Side-chain replacements in a nanobody against a cupin protein

The target was a cupin domain-containing protein from Sphingomonadales, possibly a single domain of it: MPGQVYSGTVADLPRESRFGNKYHRTGLAMDAANVCFVWLDPDAFAEVAAADGTAPCHSHPFDMMIYVLEGNLRFRAGDKDHYLAGGDFIYVPRDVPHGGRPADHKPVHLMEMFAPLRTDYLYICEHQLGYKQAPRNPDGSRVDTRSVLEAAADMGDSLLQPQD

The starting nanobody, numbered sequentially like the target, was: QVQLQESGGGLVQPGGSLRLSCAASGRISSSDAMSWFRQAPGKEREFVATAIRSGRFAFYADSVQGRFTVSRDNAKNTVYLQMNSLKPEDTAVYYCAISVKEPYGGSRYYWGQGTQVTVSS

Co-folded model of the target and the binder:
Amino acid sequence: MPGQVYSGTVADLPRESRFGNKYHRTGLAMDAANVCFVWLDPDAFAEVAAADGTAPCHSHPFDMMIYVLEGNLRFRAGDKDHYLAGGDFIYVPRDVPHGGRPADHKPVHLMEMFAPLRTDYLYICEHQLGYKQAPRNPDGSRVDTRSVLEAAADMGDSLLQPQD
Amino acid sequence: QVQLQESGGGLVQPGGSLRLSCAASGRISSSDAMSWFRQAPGKEREFVATAIRSGRFAFYADSVQGRFTVSRDNAKNTVYLQMNSLKPEDTAVYYCAISVKEPYGGSRYYWGQGTQVTVSS
Repeated sequence: MPGQVYSGTVADLPRESRFGNKYHRTGLAMDAANVCFVWLDPDAFAEVAAADGTAPCHSHPFDMMIYVLEGNLRFRAGDKDHYLAGGDFIYVPRDVPHGGRPADHKPVHLMEMFAPLRTDYLYICEHQLGYKQAPRNPDGSRVDTRSVLEAAADMGDSLLQPQD
Repeated sequence: QVQLQESGGGLVQPGGSLRLSCAASGRISSSDAMSWFRQAPGKEREFVATAIRSGRFAFYADSVQGRFTVSRDNAKNTVYLQMNSLKPEDTAVYYCAISVKEPYGGSRYYWGQGTQVTVSS
């Protein structure tokens, strides 16, 4: 059966804060891929940066595309630094070590896309379940269920705990 | 190191049901995502279902929504896939996967060997 169509505003989606409350994200998933919208505070990863100023590096078995929407990102991929401003992109093949932080002590807003689907990030996409299972008004329109997901996030439950 | 063992595959007629199991051993957390993927001959491996929040919630691929149910027994570290109303296009090798979080946004996948599901009349 075909999936459901829905739309929204990323700024209104619930966000998770991580890494000393300096890294904020929300996600959207499709069957084959997912995206993560990330907001970095000016000092994100500053206290854990390497001696040369780079963010801690990590890897994952997913190809990743990053698009910088706003700000200036210092991004290590492999053994090379990349400086990305709003409008710039970088493709990171799976298993390549990488890490990023603000280049200039100002906020960064970016989008990460992962393929194949990154299932360990599906929990930040939970707000989508409200669209997939939401009841309908008699005229066929959807009942807004975002408040259900926001109430769950406010409970501080275990789905937000294992990230630190 | 994590090891995964799927079971429960087989041959079934269209409209039938099967229940797959995947037992995990090794170092895992109840909060790790346990997932089902499938791969039909000549196609790429595709997402089927994931249990999140220790099994309290689930995501499904659009093609299986309403027909398949994923569940998790945390005491046994086992994930299940109940497949109802099976169709020939569900024929595939079904793989269990667990995605283990690593620091700073890293991740590592562990995969089972797969179990064959064949839906034919």

All structures and binding outcomes described here were computed, and none was measured.

The first variant carried Y104L in the nanobody's CDR3, and its predicted affinity was lower than that of the starting design, the initial reference. The tyrosine had rested against target residues F19, F45, V48 and P56, while its backbone formed a hydrogen bond with H58. Leucine preserved that bond and still reached F19 and P56, but not F45 or V48. This hydrophobic patch of target loops seemed to suit a long aromatic side chain better than a shorter aliphatic one.

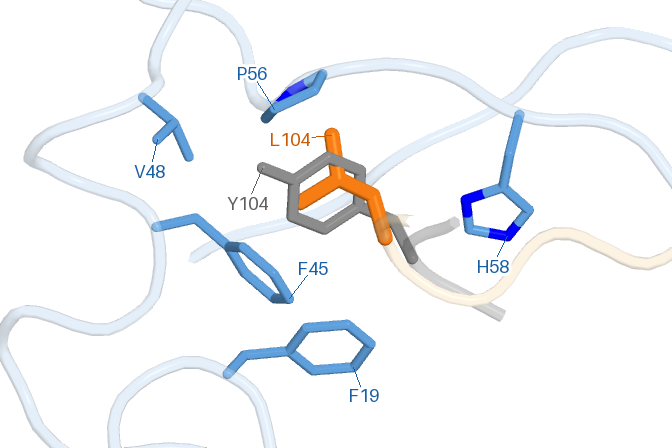
Y104L near target F19, F45, V48, P56 and H58, with the old side chain in gray, the new one in orange and target residues in blue. In every panel, a dashed line is a polar contact in that particular model; the description keeps to bonds found in a majority of the models.

A58P, in CDR2, was predicted to be neutral. Alanine and proline both only grazed target L129. Elsewhere, the nanobody's Y60 gained a backbone hydrogen bond with target M1, while its R53 lost a salt bridge to target E126. These shifts may have offset each other, and the reference kept its alanine.

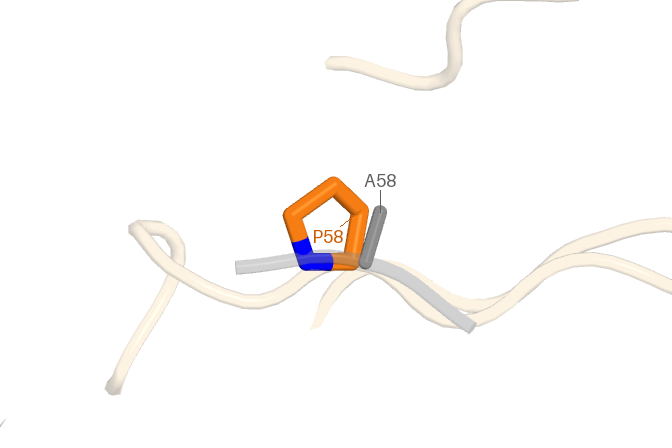
A58P, with no target residue near enough to be drawn.

With I52L, also in CDR2, the modelled interaction got weaker. Isoleucine had lain against L122, Y123 and E126 on a helical stretch of the target. Leucine missed Y123, and the neighbouring nanobody residue R53 lay less snugly against E126. Since the two side chains are the same size, the likely cause was shape, with isoleucine's branch near the backbone fitting this surface better. I52 stayed.

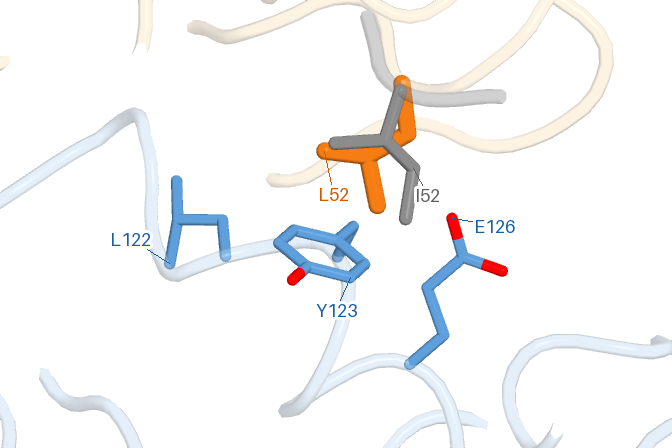
I52L beside target L122, Y123 and E126.

The next variant combined F57H in CDR2 with P103G in CDR3, and it was a better predicted binder. Histidine kept the phenylalanine's contacts with target E126 and L129 and added a hydrogen bond to E126, as a ring with polar nitrogens can do beside a carboxylate. Proline 103 had only brushed target H58, and glycine made no lasting contact, though it may have loosened the loop.

Other nanobody residues adjusted too. Y60 and K101 gained hydrogen bonds to target M1 and Y123, respectively, while S99 lost one to D120 and Y109 lost its contact with P61. The new histidine bond was a plausible contributor, but the gain could not be assigned to either replacement alone. Both were carried into the new reference.

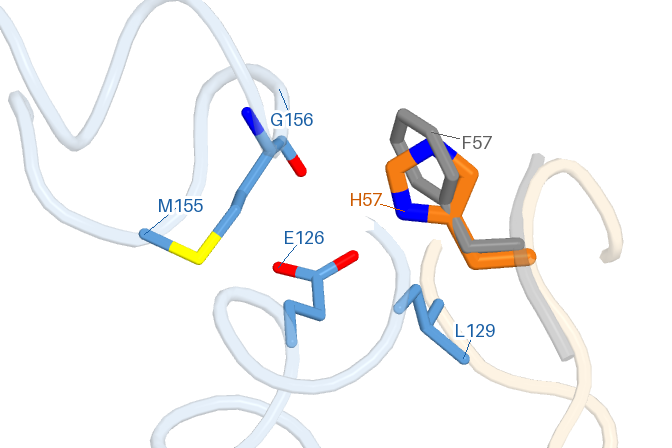
F57H with target E126, L129, M155 and G156.

F59G, in CDR2, was predicted to diminish binding sharply. The phenylalanine had touched target M1 as well as L122, C125, E126 and L129 along the helix. With glycine in its place, the model could not position the nanobody reliably, so there were no new contacts to interpret. The ring probably served as an anchor on this largely hydrophobic surface, and it was retained.

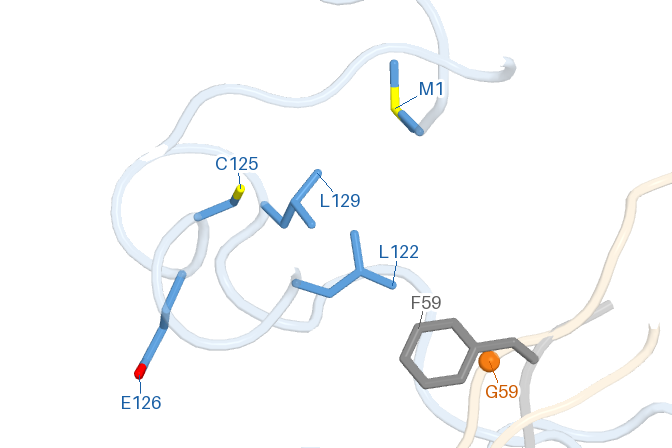
F59G with target M1, L122, C125, E126 and L129.

The CDR1 replacement A33Y gave a much poorer predicted binder. Alanine had made only slight contact with target T119, whereas tyrosine reached D120 and Y123. The nanobody's Y104 and Y109 also picked up contacts with target V48 and P61. These additions did not explain the decline. A large ring may have been hard to accommodate so close to the helix, and the reference kept A33.

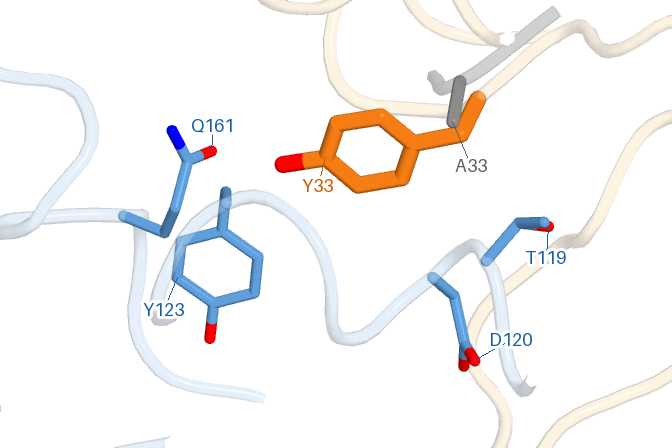
A33Y near target T119, D120, Y123 and Q161.

Predicted affinity was essentially unchanged by R56G in CDR2. Neither arginine nor glycine held a persistent contact with the target, which fitted the lack of effect. The nanobody's K101 lost its hydrogen bond to target Y123 but also moved away from the like charge of R25. The replacement was not adopted.

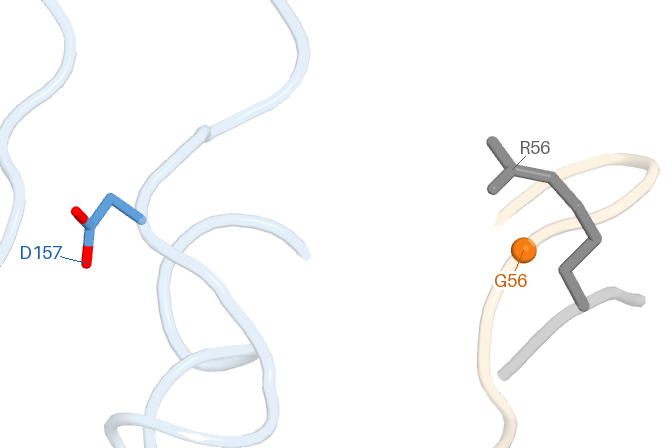
R56G with target D157.

R53D reversed a charge in CDR2 and was predicted to be strongly deleterious. Arginine had formed a salt bridge with target E126 and a hydrogen bond to the backbone of S158, lying against both residues. Aspartate hardly reached E126. Further along the nanobody, F59 lost touch with target M1 and C125, and Y60 lost its bond to M1. Putting a carboxylate near E126 probably turned attraction into repulsion and unsettled the surrounding contacts. R53 remained.

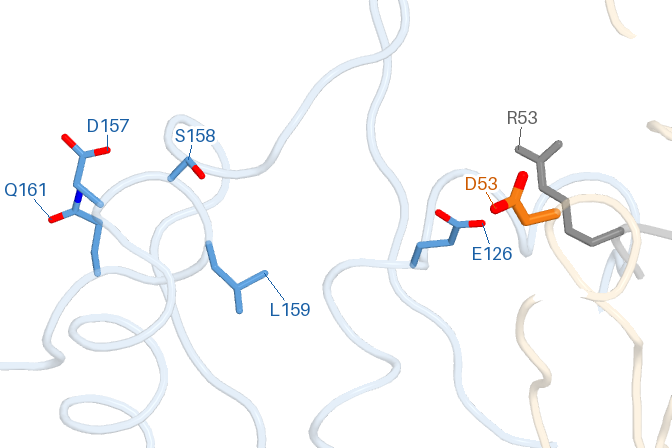
R53D with target E126, D157, S158, L159 and Q161.

Pairing S35R in CDR1 with F59R in CDR2 made the modelled interaction far weaker. Serine 35 had been at the edge of contact with target T119, and F59 had covered the patch around L122, C125 and L129. No dependable bound structure emerged for this variant. Trading that ring for a charged side chain was a likely problem, in keeping with F59G, but arginine at 35 could also have crowded the interface. Neither replacement was kept.

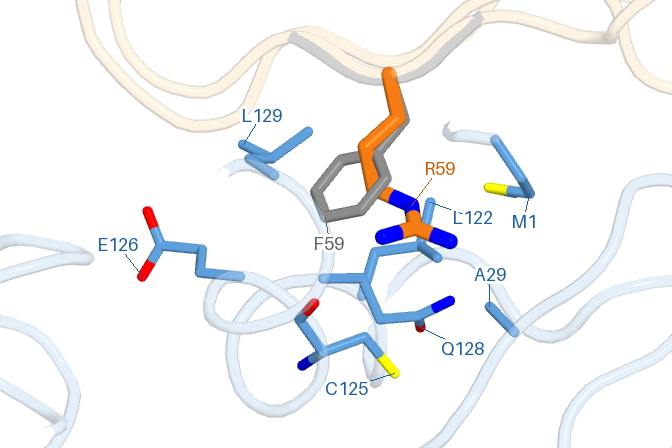
F59R, with the variant laid onto the earlier design's pose, among target M1, A29, L122, C125, E126, Q128 and L129.

Predicted affinity was also far lower with S107K in CDR3. The serine had made a backbone-to-backbone hydrogen bond with target S59 and another hydrogen bond to D120. Lysine might seem a natural partner for that aspartate, yet the model found no convincing way to dock the variant. Where the two backbones came this close, there was probably room only for a short side chain. The reference kept S107.

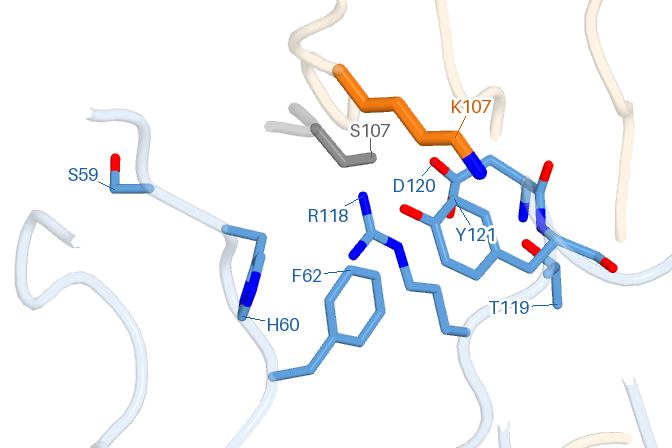
S107K, with the variant laid onto the earlier design's pose, near target S59, H60, F62, R118, T119, D120 and Y121.

S35T, which added a methyl group in CDR1, produced a poorer predicted binder. Threonine made fuller contact with target T119 than serine had, but the nanobody's K101 lost its hydrogen bond to Y123. That bond had also vanished in the neutral R56G variant, so it was an unconvincing explanation. Even a little extra bulk beside T119 may have been unwelcome, and serine stayed.

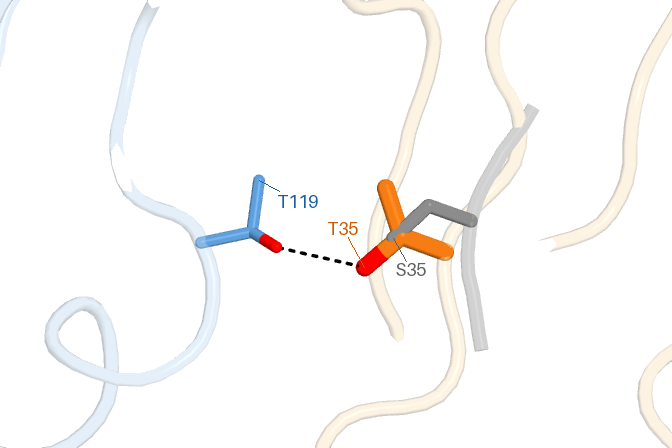
S35T beside target T119.

K101R, in CDR3, was predicted to boost binding. Lysine had touched and hydrogen bonded to target Y123. Arginine gave up that bond but spread across D120, Y121 and Y123 and formed a hydrogen bond to the backbone of D120, while the nanobody's Y104 regained contact with target V48. Both basic side chains sat near the like charges of target R18 and R25, so the benefit more likely came from engaging D120 and its neighbours than from charge. This variant became the reference.

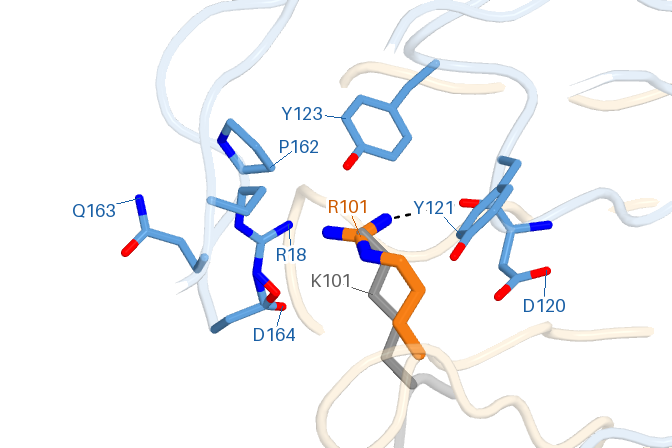
K101R with target R18, D120, Y121, Y123, P162, Q163 and D164.

R56G was then made in the updated reference, where it was predicted to be neutral. Once more, neither residue engaged the target consistently. The nanobody's I52 gained contact with target L122, and R53 lay less closely against E126, apparently a minor reshuffling. Arginine was left in place.

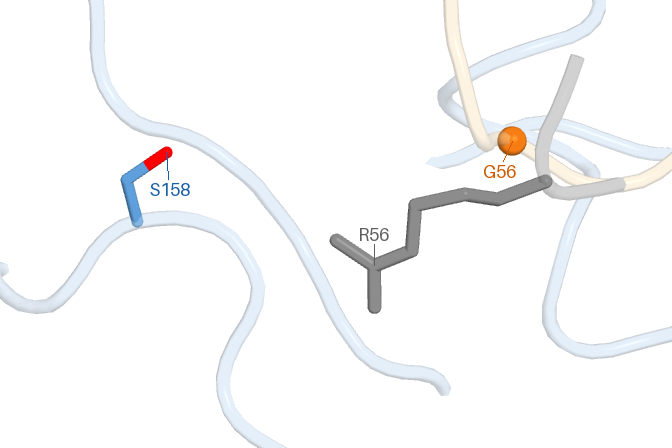
R56G with target S158.

A variant with both R53S and R101Y had much lower predicted affinity. Serine at 53 made no stable contact, forfeiting the salt bridge to target E126. Tyrosine at 101 touched Y121 but lost the arginine's contacts with D120 and Y123, including the hydrogen bond, and the nanobody's Y104 slipped away from target V48. Polar links were thus removed from both CDR2 and CDR3, although their shares of the decline could not be separated. Both arginines were retained.

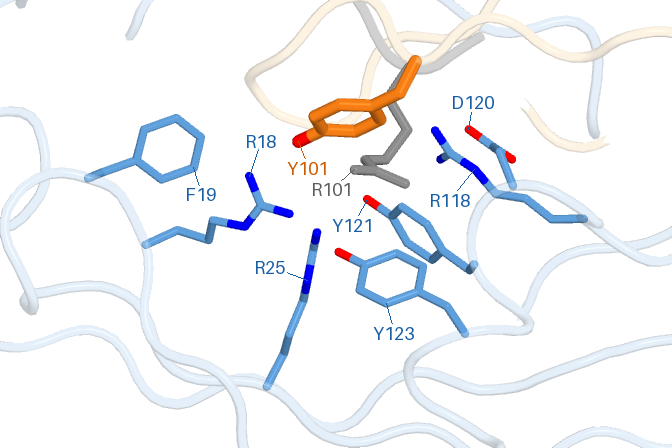
R101Y with target R18, F19, R25, R118, D120, Y121 and Y123.

H57F and R101K together restored two starting residues, and the modelled interaction got weaker. Phenylalanine still lay against target E126 and L129 but could not supply the histidine's hydrogen bond. Lysine touched Y123 without engaging D120 or Y121. The result agreed with the earlier gain from K101R, so it did not establish a separate contribution from H57. The reference was unchanged.

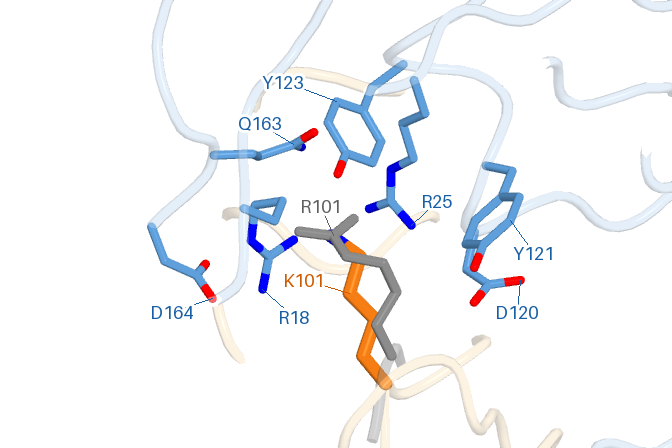
R101K with target R18, R25, D120, Y121, Y123, Q163 and D164.

R53F, on its own, was predicted to be deleterious. The arginine's salt bridge to target E126 disappeared, and phenylalanine found no steady partner. The penalty was smaller than with aspartate in an earlier reference, as would be expected if losing the positive charge was costly and reversing it more so. R53 was kept.

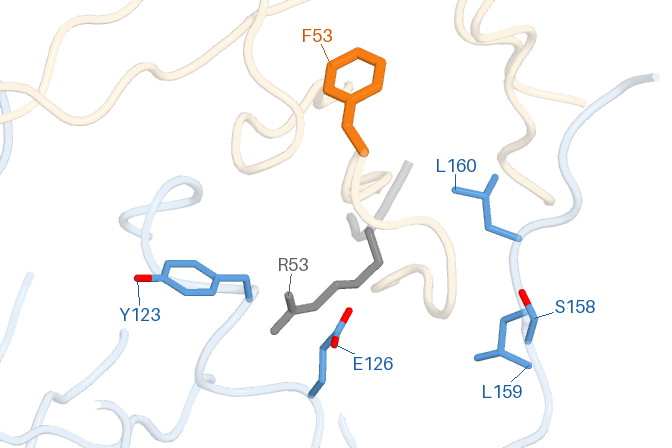
R53F near target Y123, E126, S158, L159 and L160.

With Y109Q in CDR3, predicted affinity was higher. Tyrosine had touched target F62 and formed hydrogen bonds with T119 and the backbone of L117. Glutamine made none of those bonds and instead lay against P61 and F62, while the nanobody's S99 lost a hydrogen bond to the backbone of target D120. The contacts offered no clear reason for the improvement, though a slimmer, more flexible side chain may have settled more easily against the target loop. Y109Q joined the reference.

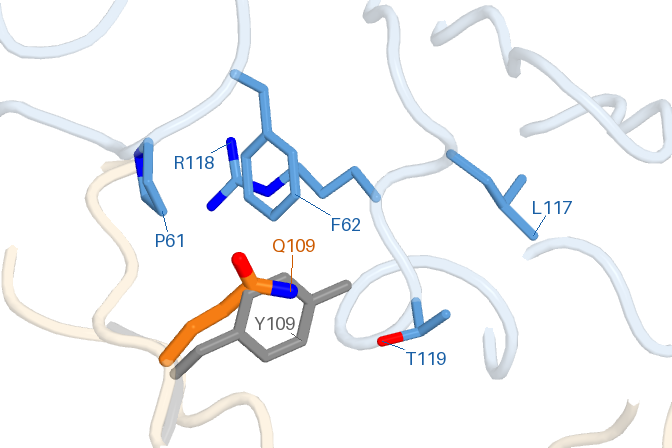
Y109Q with target P61, F62, L117, R118 and T119.

R101S left predicted binding about the same. Serine gave up the arginine's broad contact with target Y121 and Y123, but it formed a hydrogen bond to D120 and no longer placed a positive charge near R18 and R25. Relief from that repulsion may have balanced the lost surface. Arginine and serine both bonded to D120, which lysine and tyrosine had not, hinting that this link mattered more than size. The reference kept R101.

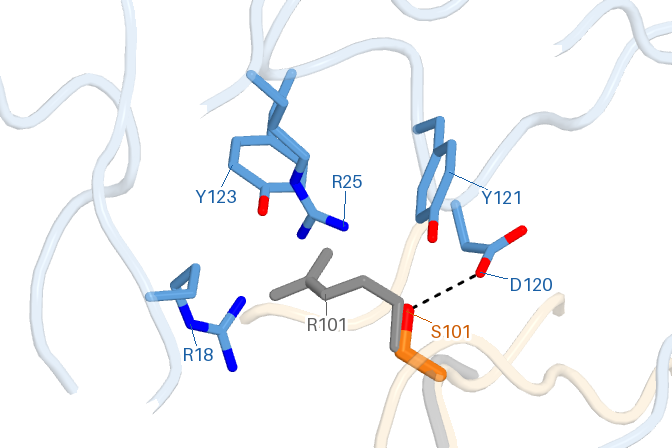
R101S with target R18, R25, D120, Y121 and Y123.

The best design overall carried F57H, K101R, P103G and Y109Q. It was a far better predicted binder than the starting nanobody, and its interface was modelled with confidence.

Its sequence was: QVQLQESGGGLVQPGGSLRLSCAASGRISSSDAMSWFRQAPGKEREFVATAIRSGRHAFYADSVQGRFTVSRDNAKNTVYLQMNSLKPEDTAVYYCAISVREGYGGSRQYWGQGTQVTVSS

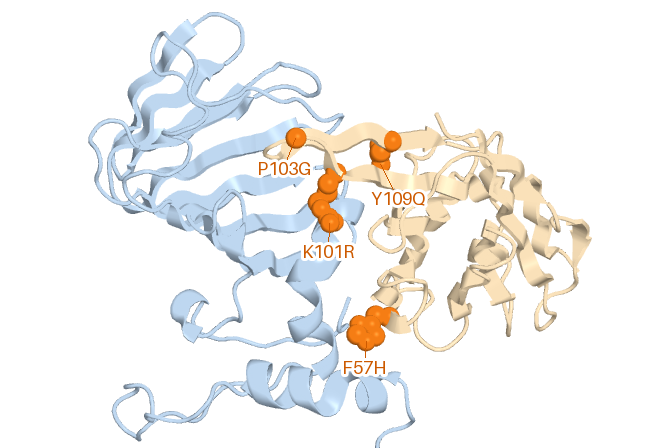
The whole final complex, with the target in pale blue, the nanobody in pale orange and the side chains that differ from the start as orange spheres.

For this target, the predictions favored a binder that covers the helical stretch from T119 to L129 with well-fitted hydrophobic side chains and a few polar ones. On the nanobody, that meant phenylalanine at 59 over target L122, C125 and L129, isoleucine at 52 near Y123, and arginine at 53 to pair with E126. Histidine at 57 offered E126 another partner, although its benefit was seen only together with glycine at 103. Framework residues F37 and F47 also met the target around T119, but were never varied.

In CDR3, the predictions favored tyrosine over leucine at 104, against target F19, F45 and P56, and a small serine at 107, where the loop met the backbone of target S59. Position 101 did best with a hydrogen bond to target D120, from either arginine or serine, and glutamine was preferred to tyrosine at 109, beside P61 and F62. Positions 56 and 58 tolerated the replacements tried, even though R56 formed a salt bridge with target D157 in the final model. The changes to avoid, according to the predictions, were added bulk at 33, 35 or 107, loss of the ring at 59, and loss of the positive charge at 53, especially to an acidic residue facing E126.